A nanobody against the Clp protease ClpB

A histidine, able both to hydrogen-bond and to pack with its ring, sat on a strand beside a helix in this site on ClpB from Gammaproteobacteria. The structures and outcomes described here reflect computed predictions, not experiments.

Target, possibly a single domain: MARILATIPDLQSGEYLHVLHRMEPHFLYPILTREGYTWLTQPGRDVPVEIYIWRTHDAKAEAAARAETR

Starting nanobody: QVQLQESGGGLVQPGGSLRLSCAASGLTSSIYTMGWFRQAPGKEREFVAMISWSGSRIDYADSVKGRFTISRDNGKNTVYLQMDSLKPEDTAVYYCAANLNGIRSSNPLRAFDSWGQGTQVTVSS

Predicted structure:
Amino acid sequence: MARILATIPDLQSGEYLHVLHRMEPHFLYPILTREGYTWLTQPGRDVPVEIYIWRTHDAKAEAAARAETR
Amino acid sequence: QVQLQESGGGLVQPGGSLRLSCAASGLTSSIYTMGWFRQAPGKEREFVAMISWSGSRIDYADSVKGRFTISRDNGKNTVYLQMDSLKPEDTAVYYCAANLNGIRSSNPLRAFDSWGQGTQVTVSS
Repeated sequence: MARILATIPDLQSGEYLHVLHRMEPHFLYPILTREGYTWLTQPGRDVPVEIYIWRTHDAKAEAAARAETR
Repeated sequence: QVQLQESGGGLVQPGGSLRLSCAASGLTSSIYTMGWFRQAPGKEREFVAMISWSGSRIDYADSVKGRFTISRDNGKNTVYLQMDSLKPEDTAVYYCAANLNGIRSSNPLRAFDSWGQGTQVTVSS
């Protein structure tokens, strides 16, 4: 969780973060909302959980991240 | 905490083939993804290919699709780049890269946190 929070401020316009994680980080989600990030969590291919994180209202980043989840 | 060593570079004629290897040592259990980048003289470093730890997720730059194949051998902690139908435009220093923290930017240039020293590939008549 700490590494995710340290990394998300570096996101540029149009970018998302792809996170490979061992469990769903429920405590992360309120922080993401408060800090202006949106996310999508799904079962992972290589790990139990994959999470895509982007700046809220970044339509390009959202479209790119959602394309990875299909 | 992970060391990456590239090998397999050299001089080859247009249309020829080379196979690059990147051996990982150290804390290799922390590797989530490995990939290849290249940098030609006077140009920016560019993404070539990547492969996830399981091999289930593979991606290529458009310029190499259909000609290059990334693969891995988990028993040897090694990734390979098979380069076929080589062109003079493929001439570059090729760098191996790894993602150790499981957190990847969608920008490939910021998606990797460990780098090898590079191996020269020259495609010339």

Numbering is sequential along each chain, without an antibody scheme. Each candidate carried nanobody mutations and was compared with the parent sequence, the best design up to that point.

The first candidate combined S105→G and S106→A in CDR3. S105 had grazed target E15, Y16 and L17, while S106 hydrogen-bonded to and packed against Y16. Relative to the parent sequence, it was predicted to bind worse. The pose shifted and A106 merely brushed target G14, suggesting that the serine's hydroxyl had helped position the loop.

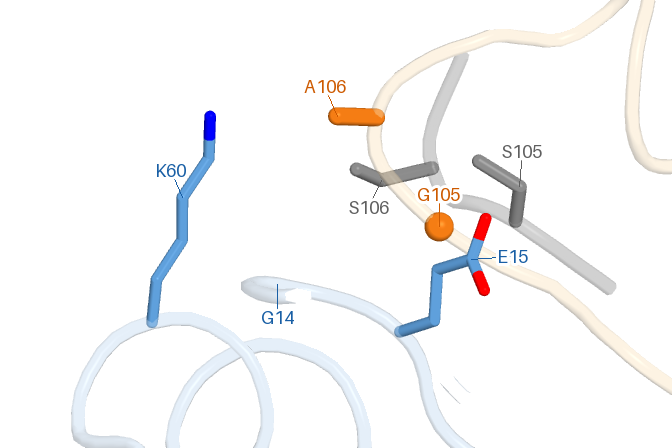
S106→A and S105→G near target G14 and E15, with old side chains gray, new ones orange and target residues blue. Each close-up shows one of several predicted models, with close polar atoms joined by dashes; the discussion ignores those that don't recur across predictions.

S105→G was next paired with R110→H, replacing the lightly touching serine and an arginine salt-bridged to target E15. This produced far looser predicted binding, and no reliable pose emerged. Histidine, shorter and mostly neutral, presumably could not sustain the bridge, although glycine may also have loosened the loop.

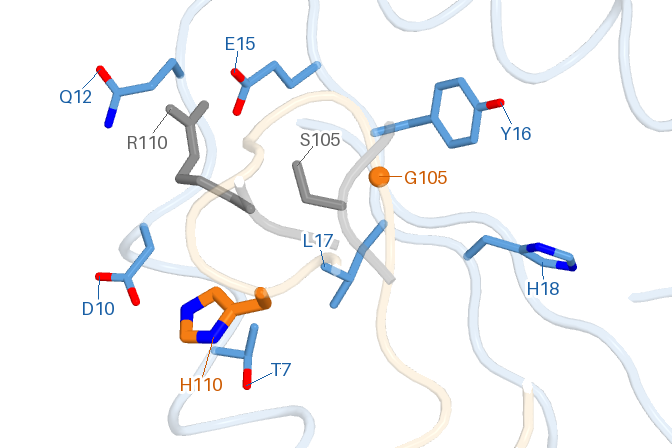
R110→H and S105→G overlaid on the parent's pose, near target D10, Q12 and E15.

Another candidate carried Y32→F, S52→T, R57→K and S106→L. Y32 in CDR1 had rested on target L20 and V47; in CDR2, S52 had no lasting contact and R57 formed a salt bridge with E50; S106 held Y16. The set was expected to weaken the complex. In a shifted pose, F32 met target H18 and L20, but T52, K57 and L106 made no stable contact. Losing the polar anchors was a plausible cause.

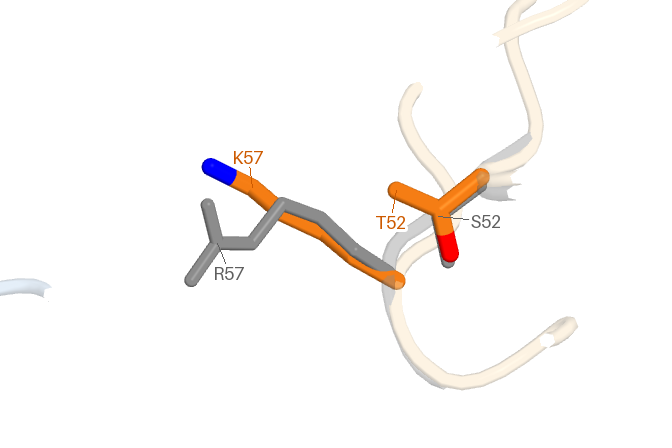
R57→K and S52→T, with no target residue near enough to be drawn.

Y32→L and S106→R replaced the ring lying on target L20 and V47 and the serine bonded to Y16. The prediction came out far worse than the parent's, with no dependable pose. Every substitution of S106 had accompanied a decline, hinting that this spot suited a small hydroxyl.

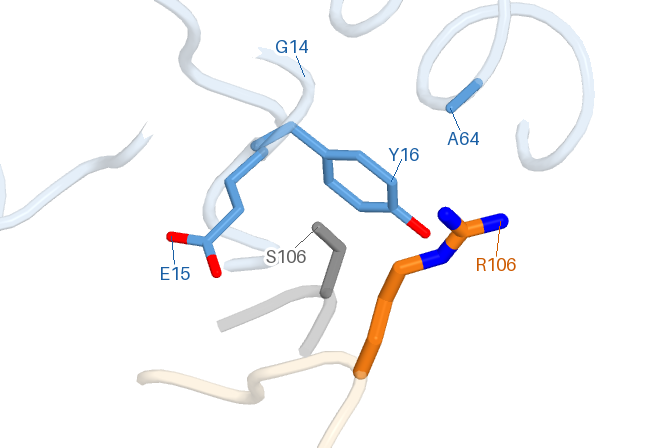
S106→R beside target G14, E15 and Y16.

R104→Y and S105→F changed an arginine that bonded to target H18, partly through its backbone, and the serine grazing E15 to L17. This variant was a better predicted binder and became the parent sequence. Y104 kept the backbone bond and packed on target H18 and L20, while F105 lay against T7, D10, L11, E15 and L17. The ring apparently filled space between helix and strand that serine had left open. Binder R110 also gained target D10 and Q12, though binder N107 lost its bond to E15.

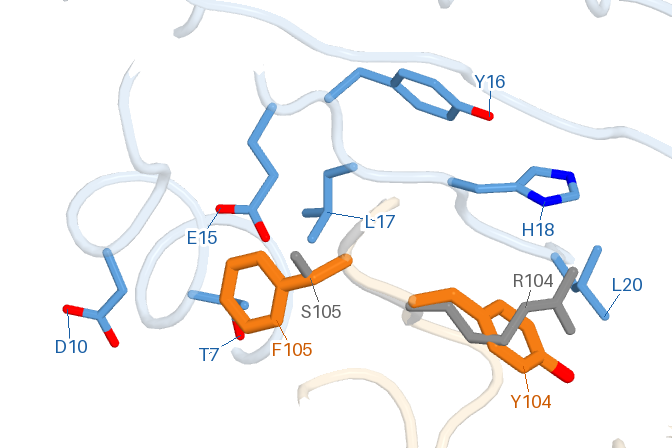
S105→F and R104→Y among target T7, D10, L17, H18 and L20.

The next candidate brought N101→T, I103→V, Y104→F and F105→Y. N101 had touched target R3, I103 had packed on R3, I4, T7, L17 and V19, and the rings had covered H18 and L20 and the space beside T7. The predicted effect was stronger binding, and all were carried forward. V103 lost target I4, but Y105 added a hydrogen bond to the T7 backbone, a possible though unisolated source of the gain.

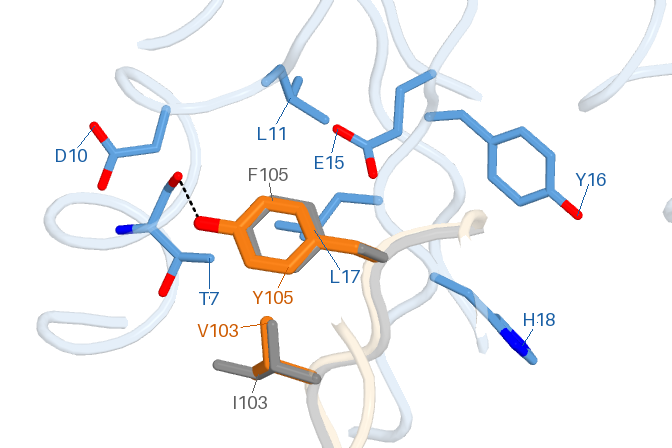
F105→Y and I103→V near target T7, L11 and L17.

T101→N and Y105→S restored starting residues where threonine touched target R3 and tyrosine sat between helix and strand. Relative to the parent sequence, predicted binding was far worse. N101 still reached R3, but S105 only skimmed the target, and binder R110 lost D10 and Q12. The missing ring was the likelier cause.

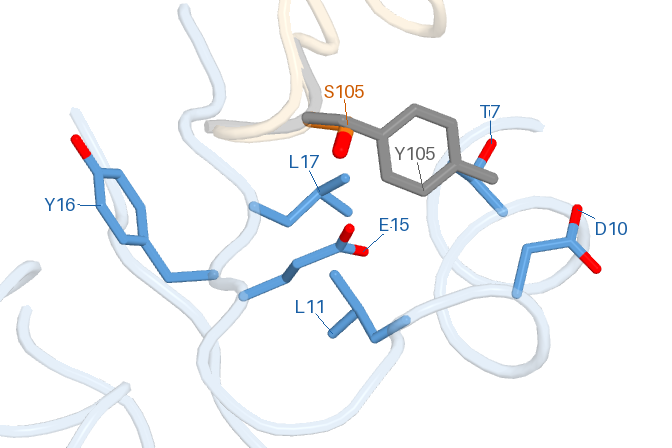
Y105→S facing target T7, D10, L11 and L17.

S54→G and F104→S removed a side chain hydrogen-bonded to target D46 and the ring on H18 and L20. The pair produced roughly equivalent predicted binding, and the parent was retained. G54 bonded to D46 through its backbone, S104 kept the backbone bond to H18, and binder S56 gained packing on target R45. Main-chain pairing seemed to matter more at 104 than the ring did.

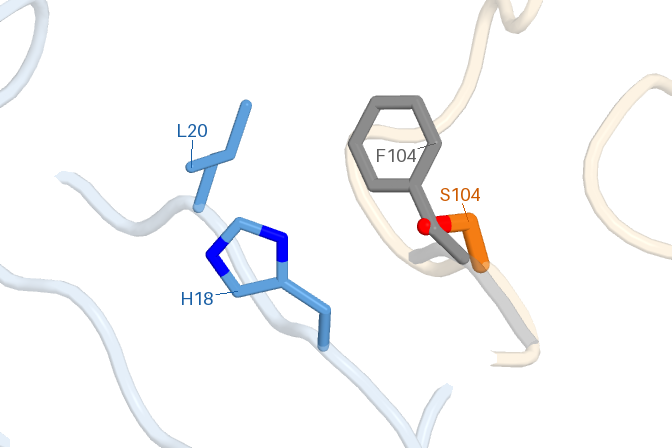
F104→S beside target H18 and L20.

R57→S, G102→L, N107→D and R110→L came together. R57 had bridged to target E50 and E68, G102 paired backbones with L20, N107 brushed E15, and R110 held D10, Q12 and E15. The set was expected to weaken the complex greatly, and gave no trustworthy pose. Removing the arginines and adding an acid near target E15 probably spoiled the charge match.

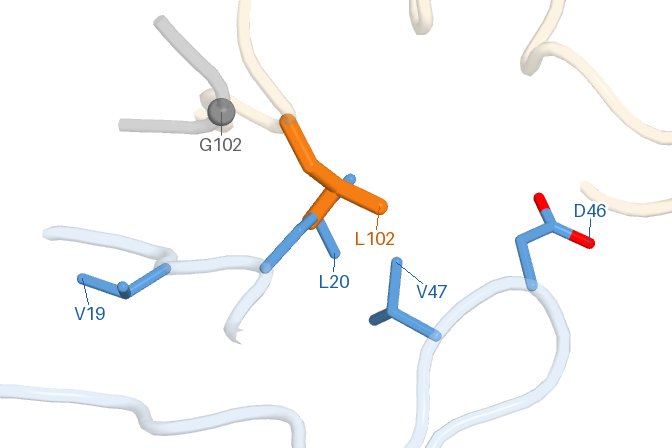
G102→L overlaid on the parent's pose, near target V19, L20, D46 and V47.

G102→V and F104→Y altered the residues whose backbones paired with target L20 and H18. The prediction was far worse. Both pairings survived, V102 packed on L20 and Y104 added a bond to H18, although binder S52 lost one to target D46. The contacts hardly explained so large a fall. Since an earlier parent had carried Y104, suspicion fell on valine, which restricts the backbone more than glycine.

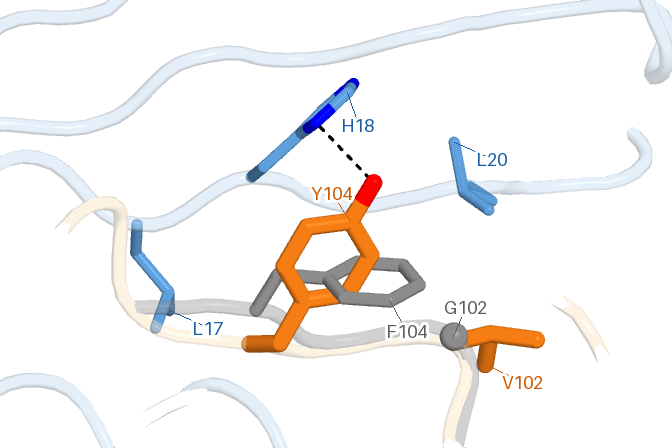
F104→Y and G102→V along target L17, H18 and L20.

Y32→L with G102→V changed the ring and the glycine that both met target L20. This variant was a far worse predicted binder. V102 again kept the backbone bond and packed on L20, while L32 lost touch with the target. Valine's extra packing apparently could not compensate.

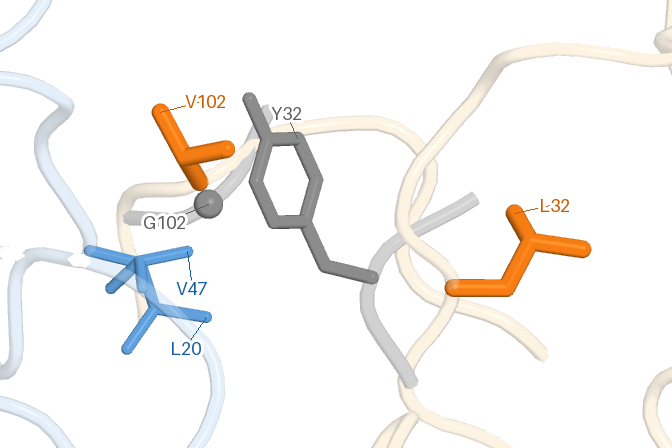
G102→V and Y32→L near target L20 and V47.

Y105→V and R110→Y replaced the ring between helix and strand and the arginine holding target D10, Q12 and E15. The expected effect was much weaker binding. V105 only grazed its neighbours and Y110 found no lasting partner. Valine was probably too short to fill the space, and tyrosine offered E15 no charge.

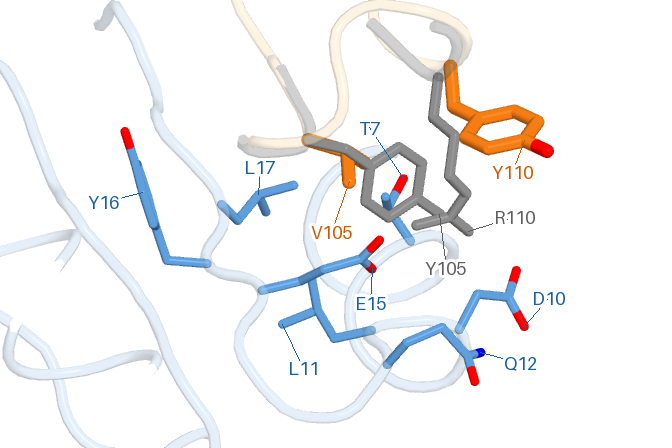
Y105→V and R110→Y near target T7, D10, Q12 and E15.

S52→T, R57→T, F104→M and Y105→W changed residues contacting, respectively, target D46, E50 and E68, H18 and L20, and the surface around T7. Relative to the parent sequence, they were predicted to bind far worse. T52 and M104 preserved their contacts. W105 packed much as tyrosine had but lacked the bond to T7, and T57 lost the salt bridges. Those losses or tryptophan's bulk could have been responsible.

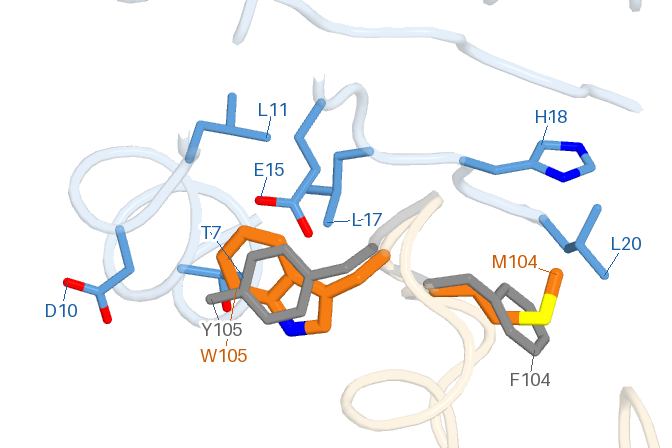
Y105→W and F104→M against target T7, L11, H18 and L20.

S54→K, R57→Y, G102→F and V103→K affected the bond to target D46, the bridges to E50 and E68, the pairing with L20 and the packing on R3, T7, L17 and V19. They produced far looser predicted binding, without a credible pose. Among several possible causes, lysine would have brought charge into a largely nonpolar patch beside target R3.

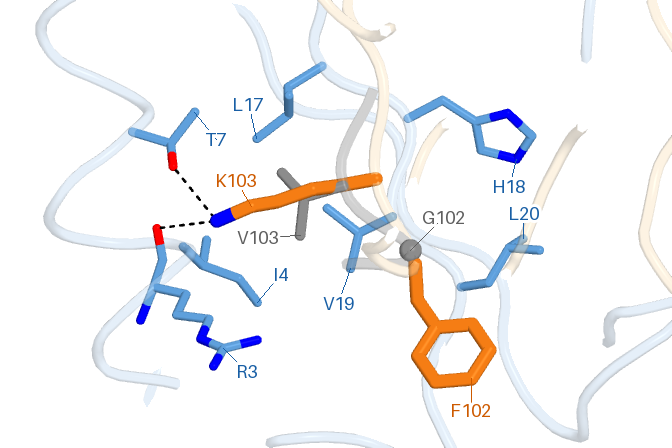
V103→K and G102→F near target R3, L17, V19 and L20.

W53→R and V103→I changed a CDR2 tryptophan with no persistent contact and the valine on target R3, T7, L17 and V19. They were expected to strengthen the complex, and this candidate became the parent sequence. R53 made no persistent contact either, while the longer I103 regained target I4. Fuller packing was the visible explanation, though an indirect effect of R53 remained possible.

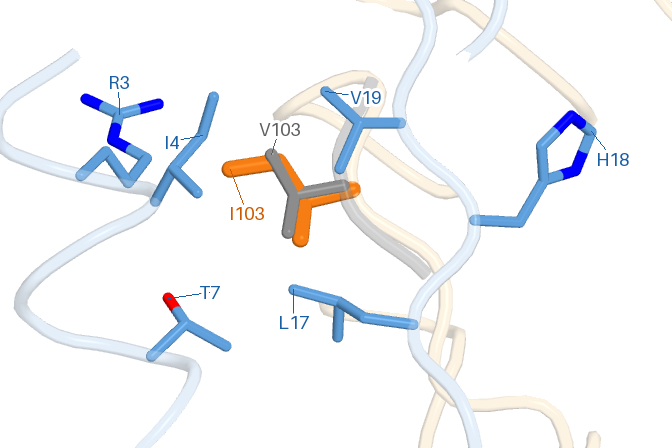
V103→I among target R3, I4, T7, L17 and V19.

R57→Y and G102→L replaced the arginine bridging to target E50, near the like-charged R45, and the glycine paired with L20. The prediction came out far worse. Y57 hydrogen-bonded to E50, L102 kept the pairing and packed on L20, and binder Y32 gained target D46. The lost salt bridge or a constrained loop may have outweighed these additions.

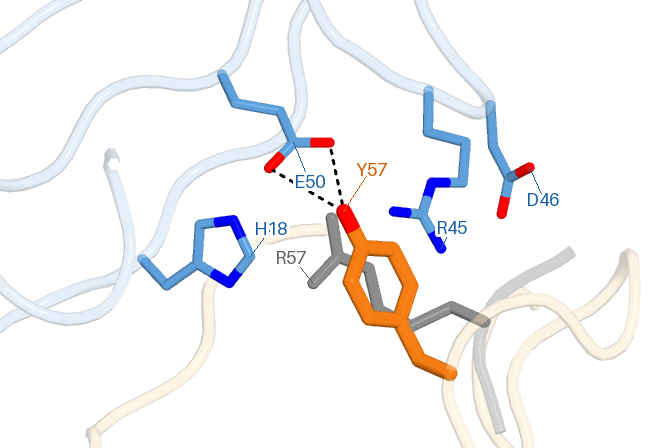
R57→Y near target R45, D46 and E50.

The best design overall therefore carried W53→R, N101→T, R104→F and S105→Y. It was predicted to bind far better than the starting nanobody, with a confidently modelled interface.

Final nanobody: QVQLQESGGGLVQPGGSLRLSCAASGLTSSIYTMGWFRQAPGKEREFVAMISRSGSRIDYADSVKGRFTISRDNGKNTVYLQMDSLKPEDTAVYYCAANLTGIFYSNPLRAFDSWGQGTQVTVSS

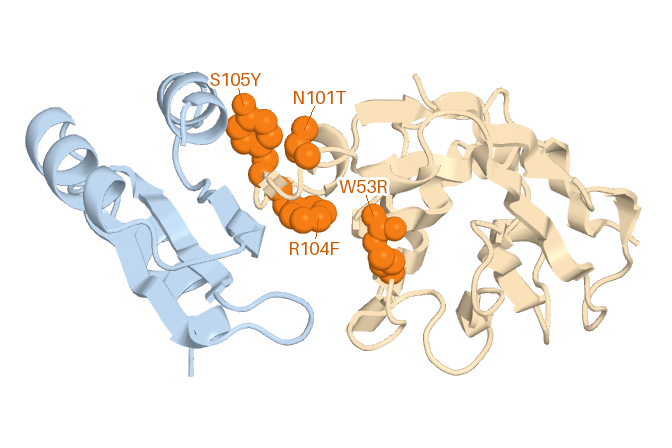
The final complex, with the target pale blue, the binder pale orange and side chains differing from the start as orange spheres.

The predictions favored a CDR3 whose backbone at 102, 104 and 106 paired with target L20, H18 and Y16. They favored glycine at 102, isoleucine at 103 against target I4, L17 and V19, and tyrosine or phenylalanine at 105 between helix and strand, while 104 was more tolerant. Around this core, the best design kept binder S106 on target Y16, Y32 on L20, CDR2 serines on D46, and R57 and R110 on E50 and E15. Although mutations were never tested singly, the predictions argued against any side chain at 102, lysine at 103, shrinking the ring at 105, and replacing Y32, S106, R57 or R110.